# Design review: a nanobody against 5-carboxymethyl-2-hydroxymuconate Delta-isomerase

The target was 5-carboxymethyl-2-hydroxymuconate Delta-isomerase from Gammaproteobacteria: MPHFVIDCAQEVLEGRDQQAVLRALHQAALASGLFNEAAIKVRINSYATYLAGGSQDPFIHLFAHILDGRTADQRAELSKLMVAELTRLFPEVPKIAANVYEMSRQDYVSRQMLESGDGH

The starting binder was a nanobody (VHH) of 118 residues: QVQLVESGGGLVQPGGSLRLSCAASGFTSSDSLEIWVRQAPGKGPEWIAYIIGGITINRDDSTKGRFTISRDNAKNTLYLQMTSLKPEDTALYYCARLDFGPDIREYRGPGTQVTVSS

Predicted complex (target, then binder):
Amino acid sequence: MPHFVIDCAQEVLEGRDQQAVLRALHQAALASGLFNEAAIKVRINSYATYLAGGSQDPFIHLFAHILDGRTADQRAELSKLMVAELTRLFPEVPKIAANVYEMSRQDYVSRQMLESGDGH
Amino acid sequence: QVQLVESGGGLVQPGGSLRLSCAASGFTSSDSLEIWVRQAPGKGPEWIAYIIGGITINRDDSTKGRFTISRDNAKNTLYLQMTSLKPEDTALYYCARLDFGPDIREYRGPGTQVTVSS
Repeated sequence: MPHFVIDCAQEVLEGRDQQAVLRALHQAALASGLFNEAAIKVRINSYATYLAGGSQDPFIHLFAHILDGRTADQRAELSKLMVAELTRLFPEVPKIAANVYEMSRQDYVSRQMLESGDGH
Repeated sequence: QVQLVESGGGLVQPGGSLRLSCAASGFTSSDSLEIWVRQAPGKGPEWIAYIIGGITINRDDSTKGRFTISRDNAKNTLYLQMTSLKPEDTALYYCARLDFGPDIREYRGPGTQVTVSS
């Protein structure tokens, strides 16, 4: 149920095969060993208008939203892995960062959970 | 004193194979990012593959699955196995390392030349 949401400056994506970028990030997330592949979602939001440090220098930020139950070390390793892969893909962009948010299992529901009857 | 030393480069014919080694010494951190990087003349550095936290990421875009990173922890040595070499693989190959801690420390070896020529 992890969501990997990339916010970036629009020019970061110029000349890029965006699906290849998404596949690379998907594969890195899968390689972490933390998630079932079918549950991984990756997407990009790009911005034509932004400031980073008071100027329009290119930036990338990845937000990972994952269910609770992972340790602080596992979340830190996930952030490092995401930044490493983004740096590999975009070596020309110096402003790259990522963080991990936890979603509470108590208030997370999917359609599949309702249809499977695992609500016990 | 920390050190990274690459070896295994040389002249090879198209279709050939090489195994590059990067011997690490003097490093005390286990929390690191280890990278094989190549740089062809007039081009920017390109990350071929990396290992972070025991997780291996091989790049598929330019090498098309022909190159594989691995590590021998007992020898503290990083490897790059290269197969089906092509003239466009000609470059200086070096290993890089980032140690995570209070300050991020960056290290790079001098590199080993790989030349693929018919």

Residues are numbered sequentially along each chain, with no antibody numbering scheme. All structures and binding changes were computed from predicted interfaces, and none was measured.

The starting site was helical. Target residues A28, A31, S32, L81 and A84 formed a largely nonpolar patch, bordered by the charged K80, E85 and R88. In the binder's CDR2, I52, I55 and I57 gathered around target L81, Y50 lay against target A84, E85 and R88, and R59 sat close to target R88. CDR1 placed L33 on target A84 and D31 in a salt bridge with target K80, which F100 of CDR3 also touched. Framework residue W47 covered target A84, T87 and R88. Each candidate was built from the current lead and compared with it, beginning with the starting binder.

1. Y50H and I57V on the binder: predicted binding was far down against the current lead. In CDR2, Y50 had packed against target A84, E85 and R88 and hydrogen-bonded to both the side chain and backbone of E85, while I57 had touched target A28 and L81. Both replacements were smaller and may have covered the patch less well. The candidate could not be placed reliably, so its contacts were unknown.

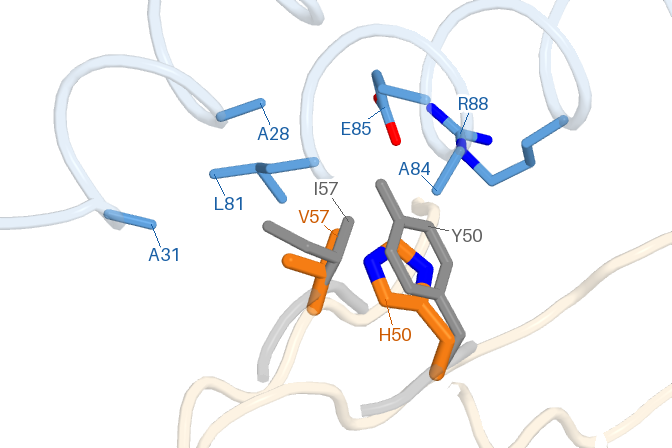
Y50H and I57V laid onto the earlier pose, with old side chains in gray, new ones in orange, and target residues including A28, L81, A84 and E85 in blue. Throughout, dashed lines are the polar contacts of just the one model drawn; the text follows the consensus of the predictions, so the two can differ.

2. In predicted binding, the I52S and I55M candidate was impaired. Binder I52 had rested on target K80 and L81, whereas S52 hydrogen-bonded to target E77. M55 kept target S32 and L81 but exchanged A31 for E77. Binder Y50 lost some of its hold on target E85 and R88, and gains elsewhere, including a salt bridge from binder R59 to target E85, did not compensate. Trading nonpolar packing for a hydrogen bond was one plausible cost.

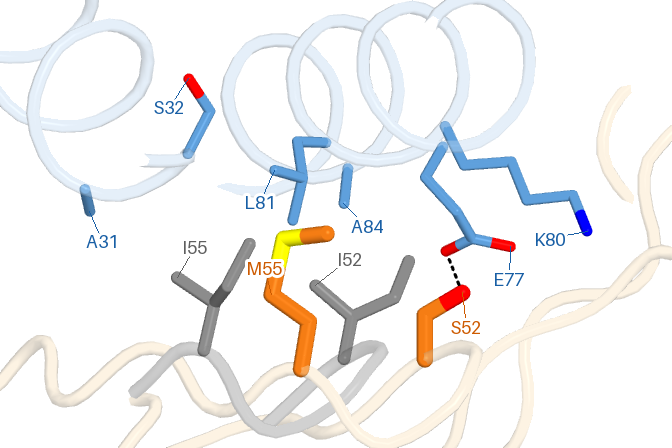
I52S and I55M with target A31, S32, E77, K80 and L81.

3. Under L33I and F100S, the modelled interface became much weaker. L33 in CDR1 had touched target A84, and F100 in CDR3 had lain against target K80. No dependable pose emerged. Serine probably could not replace an aromatic ring along the lysine's hydrocarbon stem, although the altered branching at binder position 33 may also have mattered.

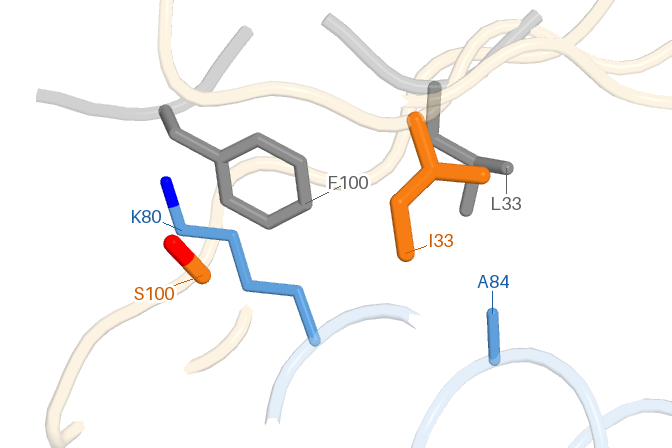
L33I and F100S with target K80 and A84.

4. The D31Q and I57N candidate, built from the current lead, was predicted to be by far the weaker binder. Glutamine removed the charge with which binder D31 had paired with target K80. Asparagine put a polar amide where binder I57 had met the nonpolar target residues A28 and L81. That mismatch was a possible cause, but the candidate's placement was too uncertain to show it.

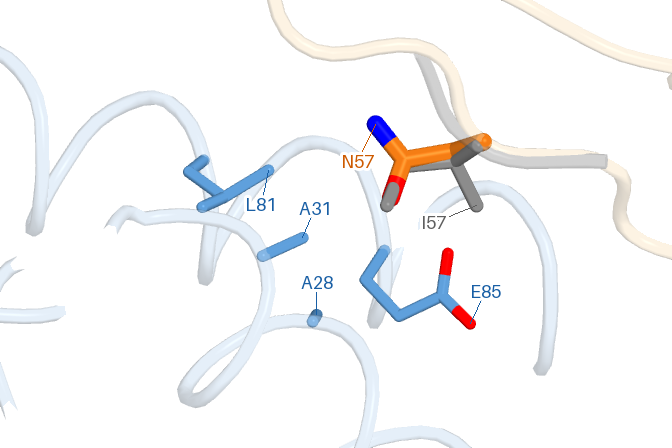
I57N laid onto the earlier pose, with target A28, A31, L81 and E85.

5. With D31E and I57V, the binder was expected to bind the target less avidly. Glutamate kept the charge that had faced target K80 but lengthened its reach, and valine took one carbon from the side chain that had touched target A28 and L81. Even these conservative swaps left no trustworthy pose, suggesting that length mattered at one or both positions.

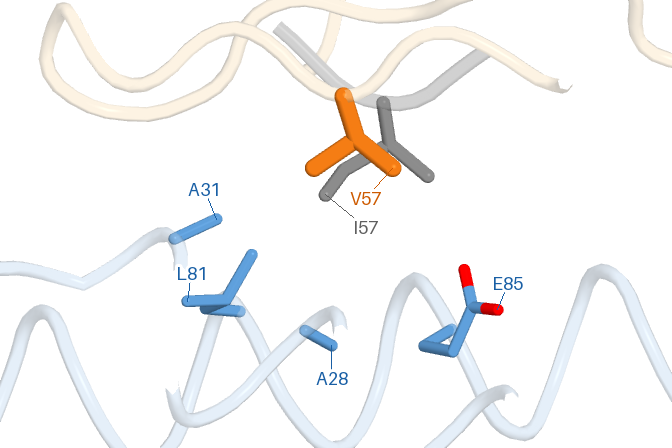
I57V with target A28, A31, L81 and E85.

6. Y50W and I55H on the binder: computed binding fell sharply. Tryptophan was bulkier than Y50 and lacked its hydroxyl for bonding to target E85. Histidine brought a polar ring where binder I55 had fitted against target A31, S32 and L81. Either could have disturbed the fit of CDR2, but the prediction did not settle on a bound arrangement.

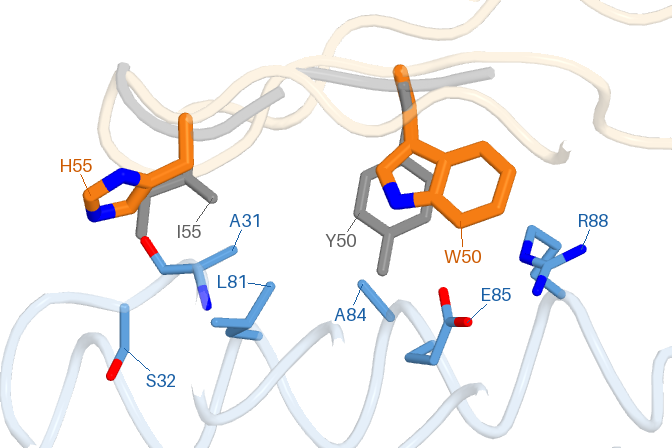
Y50W and I55H laid onto the earlier pose, with target A31, S32, L81, A84 and E85.

7. For the I55Y and R59Y candidate, predicted binding was impaired. Binder R59 had packed against target R88 despite their like charges, so tyrosine might have relieved some repulsion. The other tyrosine was a large substitute for I55 beside target A31, S32 and L81. Without a reliable pose, any relief could not be separated from possible crowding.

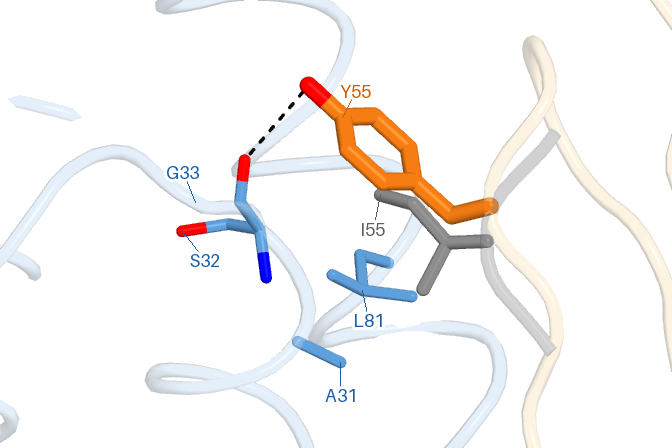
I55Y with target A31, S32, G33 and L81.

8. Under Y50R and I52W, the predicted interface became far weaker. Arginine put a positive charge at a binder position that had touched target R88 as well as E85. Tryptophan demanded much more room than I52 had occupied against target K80 and L81. Repulsion and crowding were both plausible, though the new contacts could not be established.

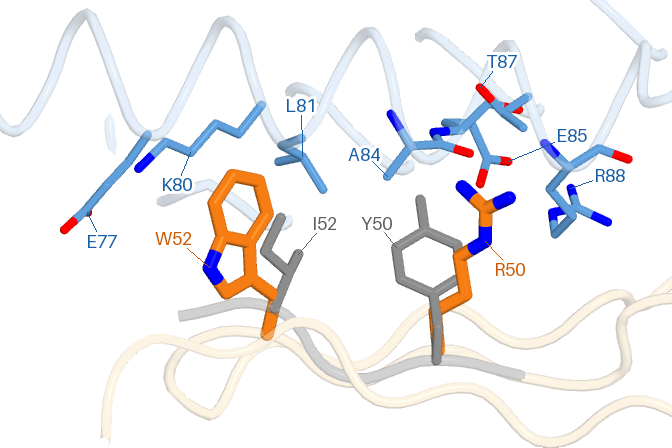
Y50R and I52W laid onto the earlier pose, with target K80, L81, A84, E85 and R88.

9. The I52L and N58Y candidate was predicted to be the stronger binder, and it became the current lead. L52 packed against target K80 and L81 as isoleucine had, while binder position 58 made no steady contact before or after. Binder I57 gained target A31 as I55 lost it, and binder R59 gained a hydrogen bond to the backbone of target A24. Binder Y50 gave up its contacts with target R88 and the E85 backbone. CDR2 may have settled more favorably, but neither swap could be credited alone.

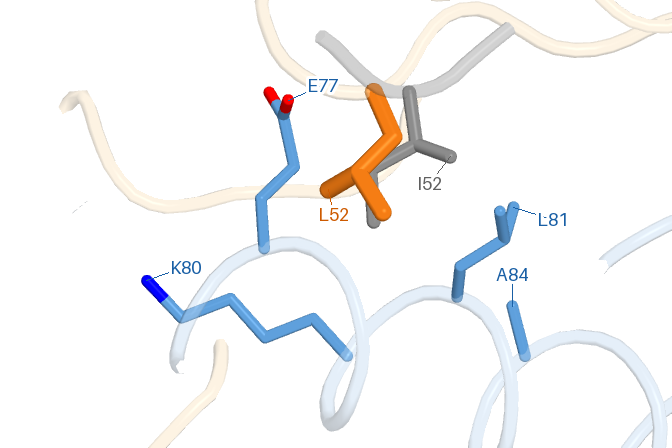
I52L with target E77, K80, L81 and A84.

10. With D31E and Y50H, the binder was expected to hold the target much less avidly. In the current lead, D31 had a salt bridge to target K80, and Y50 covered target L81, A84 and E85 while hydrogen-bonding to E85. The candidate had no convincing pose. Both candidates containing Y50H had now fallen far, which suggested that histidine was a poor substitute, although it was never tested alone.

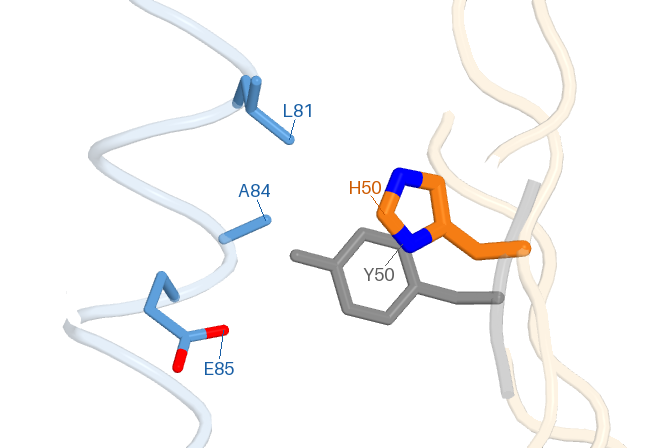
Y50H with target L81, A84 and E85.

11. L52Q and E106L on the binder: modelled binding was down. Q52 still touched target K80 but lost L81, consistent with a polar amide suiting that nonpolar surface poorly. In CDR3, E106 had only grazed target T87, and L106 made no lasting contact. Among other shifts, binder R59 lost its hydrogen bond to target A24, while binder L98 reached target A84.

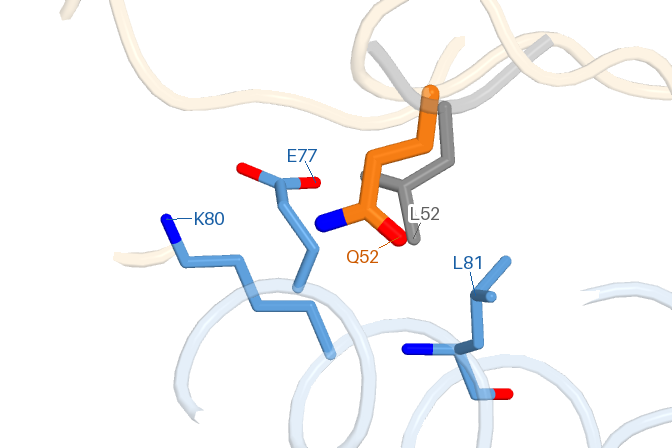
L52Q with target E77, K80 and L81.

12. In computed binding, the E34M and I104V candidate was improved, and both swaps joined the current lead. Binder position 34 in CDR1 had no steady target contact in either form. In CDR3, I104 had brushed target V83, and V104 also brushed T87, P94 and I96. Binder L52 gained target E77 and binder I55 gained target A31 and S32, while binder D31 lost its salt bridge to target K80. The benefit may have been indirect, and that salt bridge appeared dispensable.

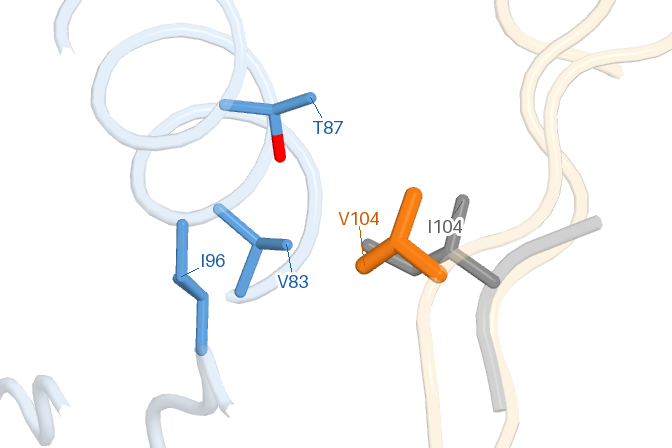
I104V with target V83, T87 and I96.

13. Under Y50F and D103L, the modelled interface became weaker. Binder F50 packed against target L81 and A84 but, lacking the hydroxyl, lost the hydrogen bond to target E85. In CDR3, L103 packed against the target loop at P94 and K95, which D103 had only skimmed. The lost hydrogen bond was a likely cost, though removing a negative charge near target K95 could also have contributed.

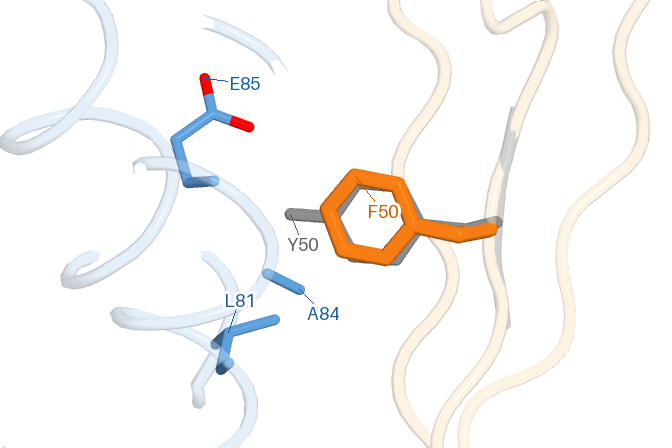
Y50F with target L81, A84 and E85.

14. The L52K and I55S candidate was predicted to be much the weaker binder. Binder L52 had touched target E77, K80 and L81, and binder I55 had touched target A31, S32, E77 and L81. The complex could not be modelled with confidence. Together the swaps presumably stripped nonpolar cover from target L81, and the new lysine may have been repelled by target K80.

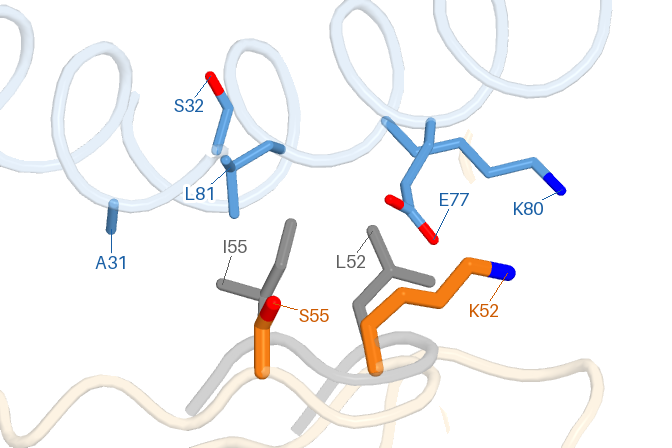
L52K and I55S laid onto the earlier pose, with target A31, S32, E77, K80 and L81.

15. With F100E and D103E, the binder was expected to bind far less avidly. Binder F100 had covered target K80 and V83, whereas E100 touched only K80 and formed no salt bridge with it. E103 packed against target P94 and K95, and binder V104 gained a backbone-to-backbone hydrogen bond with target P94. These loop contacts apparently could not offset the loss of the aromatic ring or the added charge.

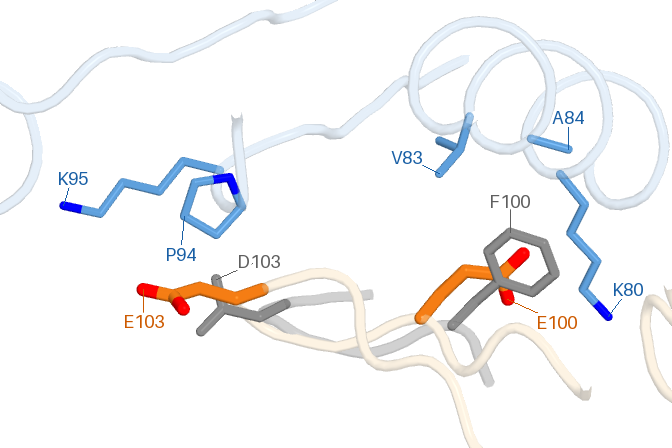
F100E and D103E with target K80, V83, A84, P94 and K95.

16. S29I and P102E on the binder: predicted binding was up, and this candidate became the current lead. Neither position 29 in CDR1 nor position 102 in CDR3 made steady contact with the target, before or after. The only contact change was that binder I55 left target E77, so the contacts did not explain the gain.

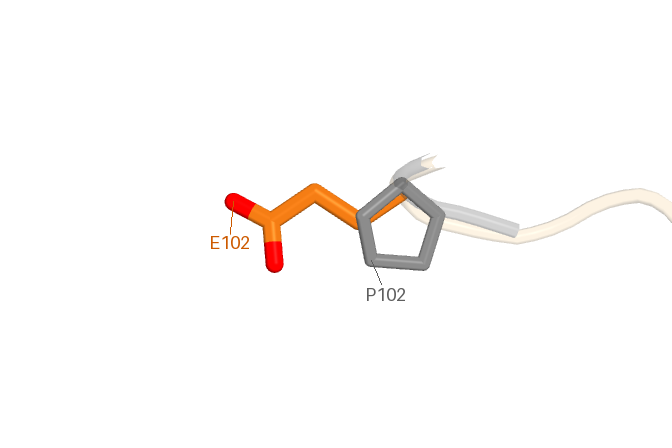
P102E, with no target residue close enough to be drawn.

17. For the I55S and D103N candidate, computed binding was greatly impaired. Binder S55 still touched target L81 and hydrogen-bonded to the backbone of target A31, but lost isoleucine's packing against A31 and S32. Binder N103 grazed target P94 and K95, as aspartate had. The contacts pointed to lost packing at position 55, although the loss of charge at 103 could not be excluded.

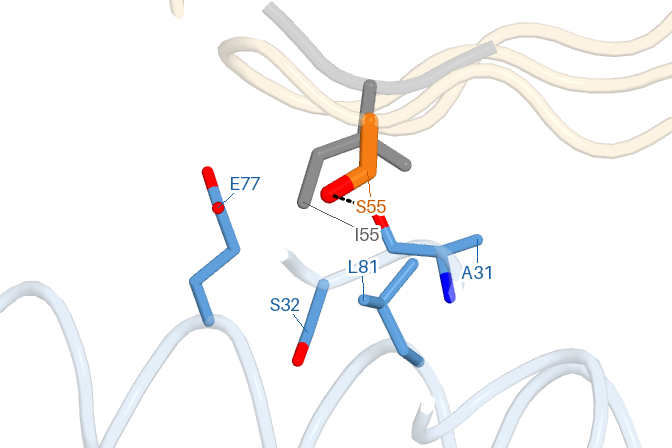
I55S with target A31, S32, E77 and L81.

18. Under R59K and F100M, the predicted interface became weaker. Like R59, binder K59 formed a salt bridge with target E85 and lay against R88, but it lost the hydrogen bonds to target Q27 and the A24 backbone. Lysine's single amino group probably could not span the partners that arginine's broad guanidinium had reached. Binder M100 kept target K80 and V83 and added A84, so any cost from that swap was not evident in the contacts.

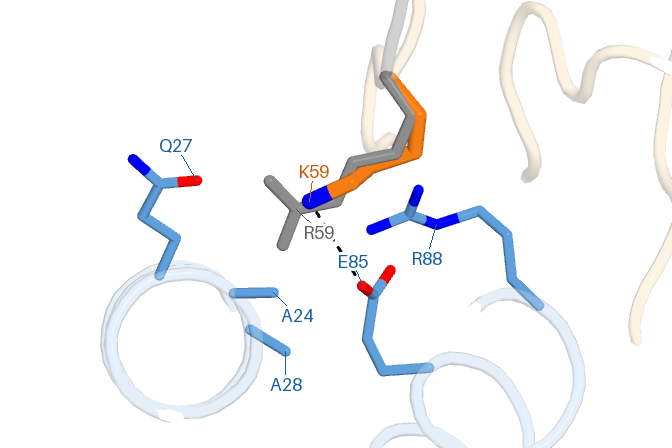
R59K with target A24, Q27, A28, E85 and R88.

The best design overall was candidate 16, which carried S29I, E34M, I52L, N58Y, P102E and I104V. It was predicted to bind far better than the starting binder, and its modelled interface was of moderate confidence.

Its sequence was: QVQLVESGGGLVQPGGSLRLSCAASGFTISDSLMIWVRQAPGKGPEWIAYILGGITIYRDDSTKGRFTISRDNAKNTLYLQMTSLKPEDTALYYCARLDFGEDVREYRGPGTQVTVSS

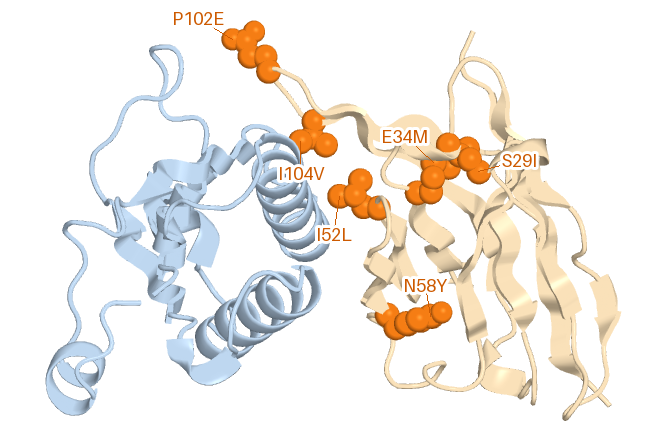
The whole final complex, with the target in pale blue, the binder in pale orange, and side chains that differ from the start as orange spheres.

Against this target, the predictions favored nonpolar cover of the helical patch, with polar bonds at its edge. CDR2 carried most of the interface, with medium-sized aliphatic side chains preferred at three positions: L52 against target E77 and K80, I55 against target A31, S32 and L81, and I57 against target A28, A31 and L81. Tyrosine suited binder position 50, offering a ring for target L81 and A84 and a hydroxyl for E85. Arginine suited binder position 59, where it linked target A24, Q27 and E85 despite the nearby R88. Phenylalanine was favored at binder position 100, over target K80 and V83. Binder L33, W47 and L98 completed the cover of target A84, although the last two were never varied.

The predictions disfavored candidates that put polar or charged residues at binder positions 52, 55, 57 or 100, introduced large rings at 52 or 55, shortened I57, or replaced Y50. New hydrogen bonds did not rescue candidates that lost nonpolar packing, and closer contact with the target loop at P94 and K95 was not enough for a gain. Because swaps always came in pairs, these preferences remained inferences. The predicted gains came from keeping the chemistry of the central contacts while making conservative aliphatic swaps or changing positions with little direct target contact.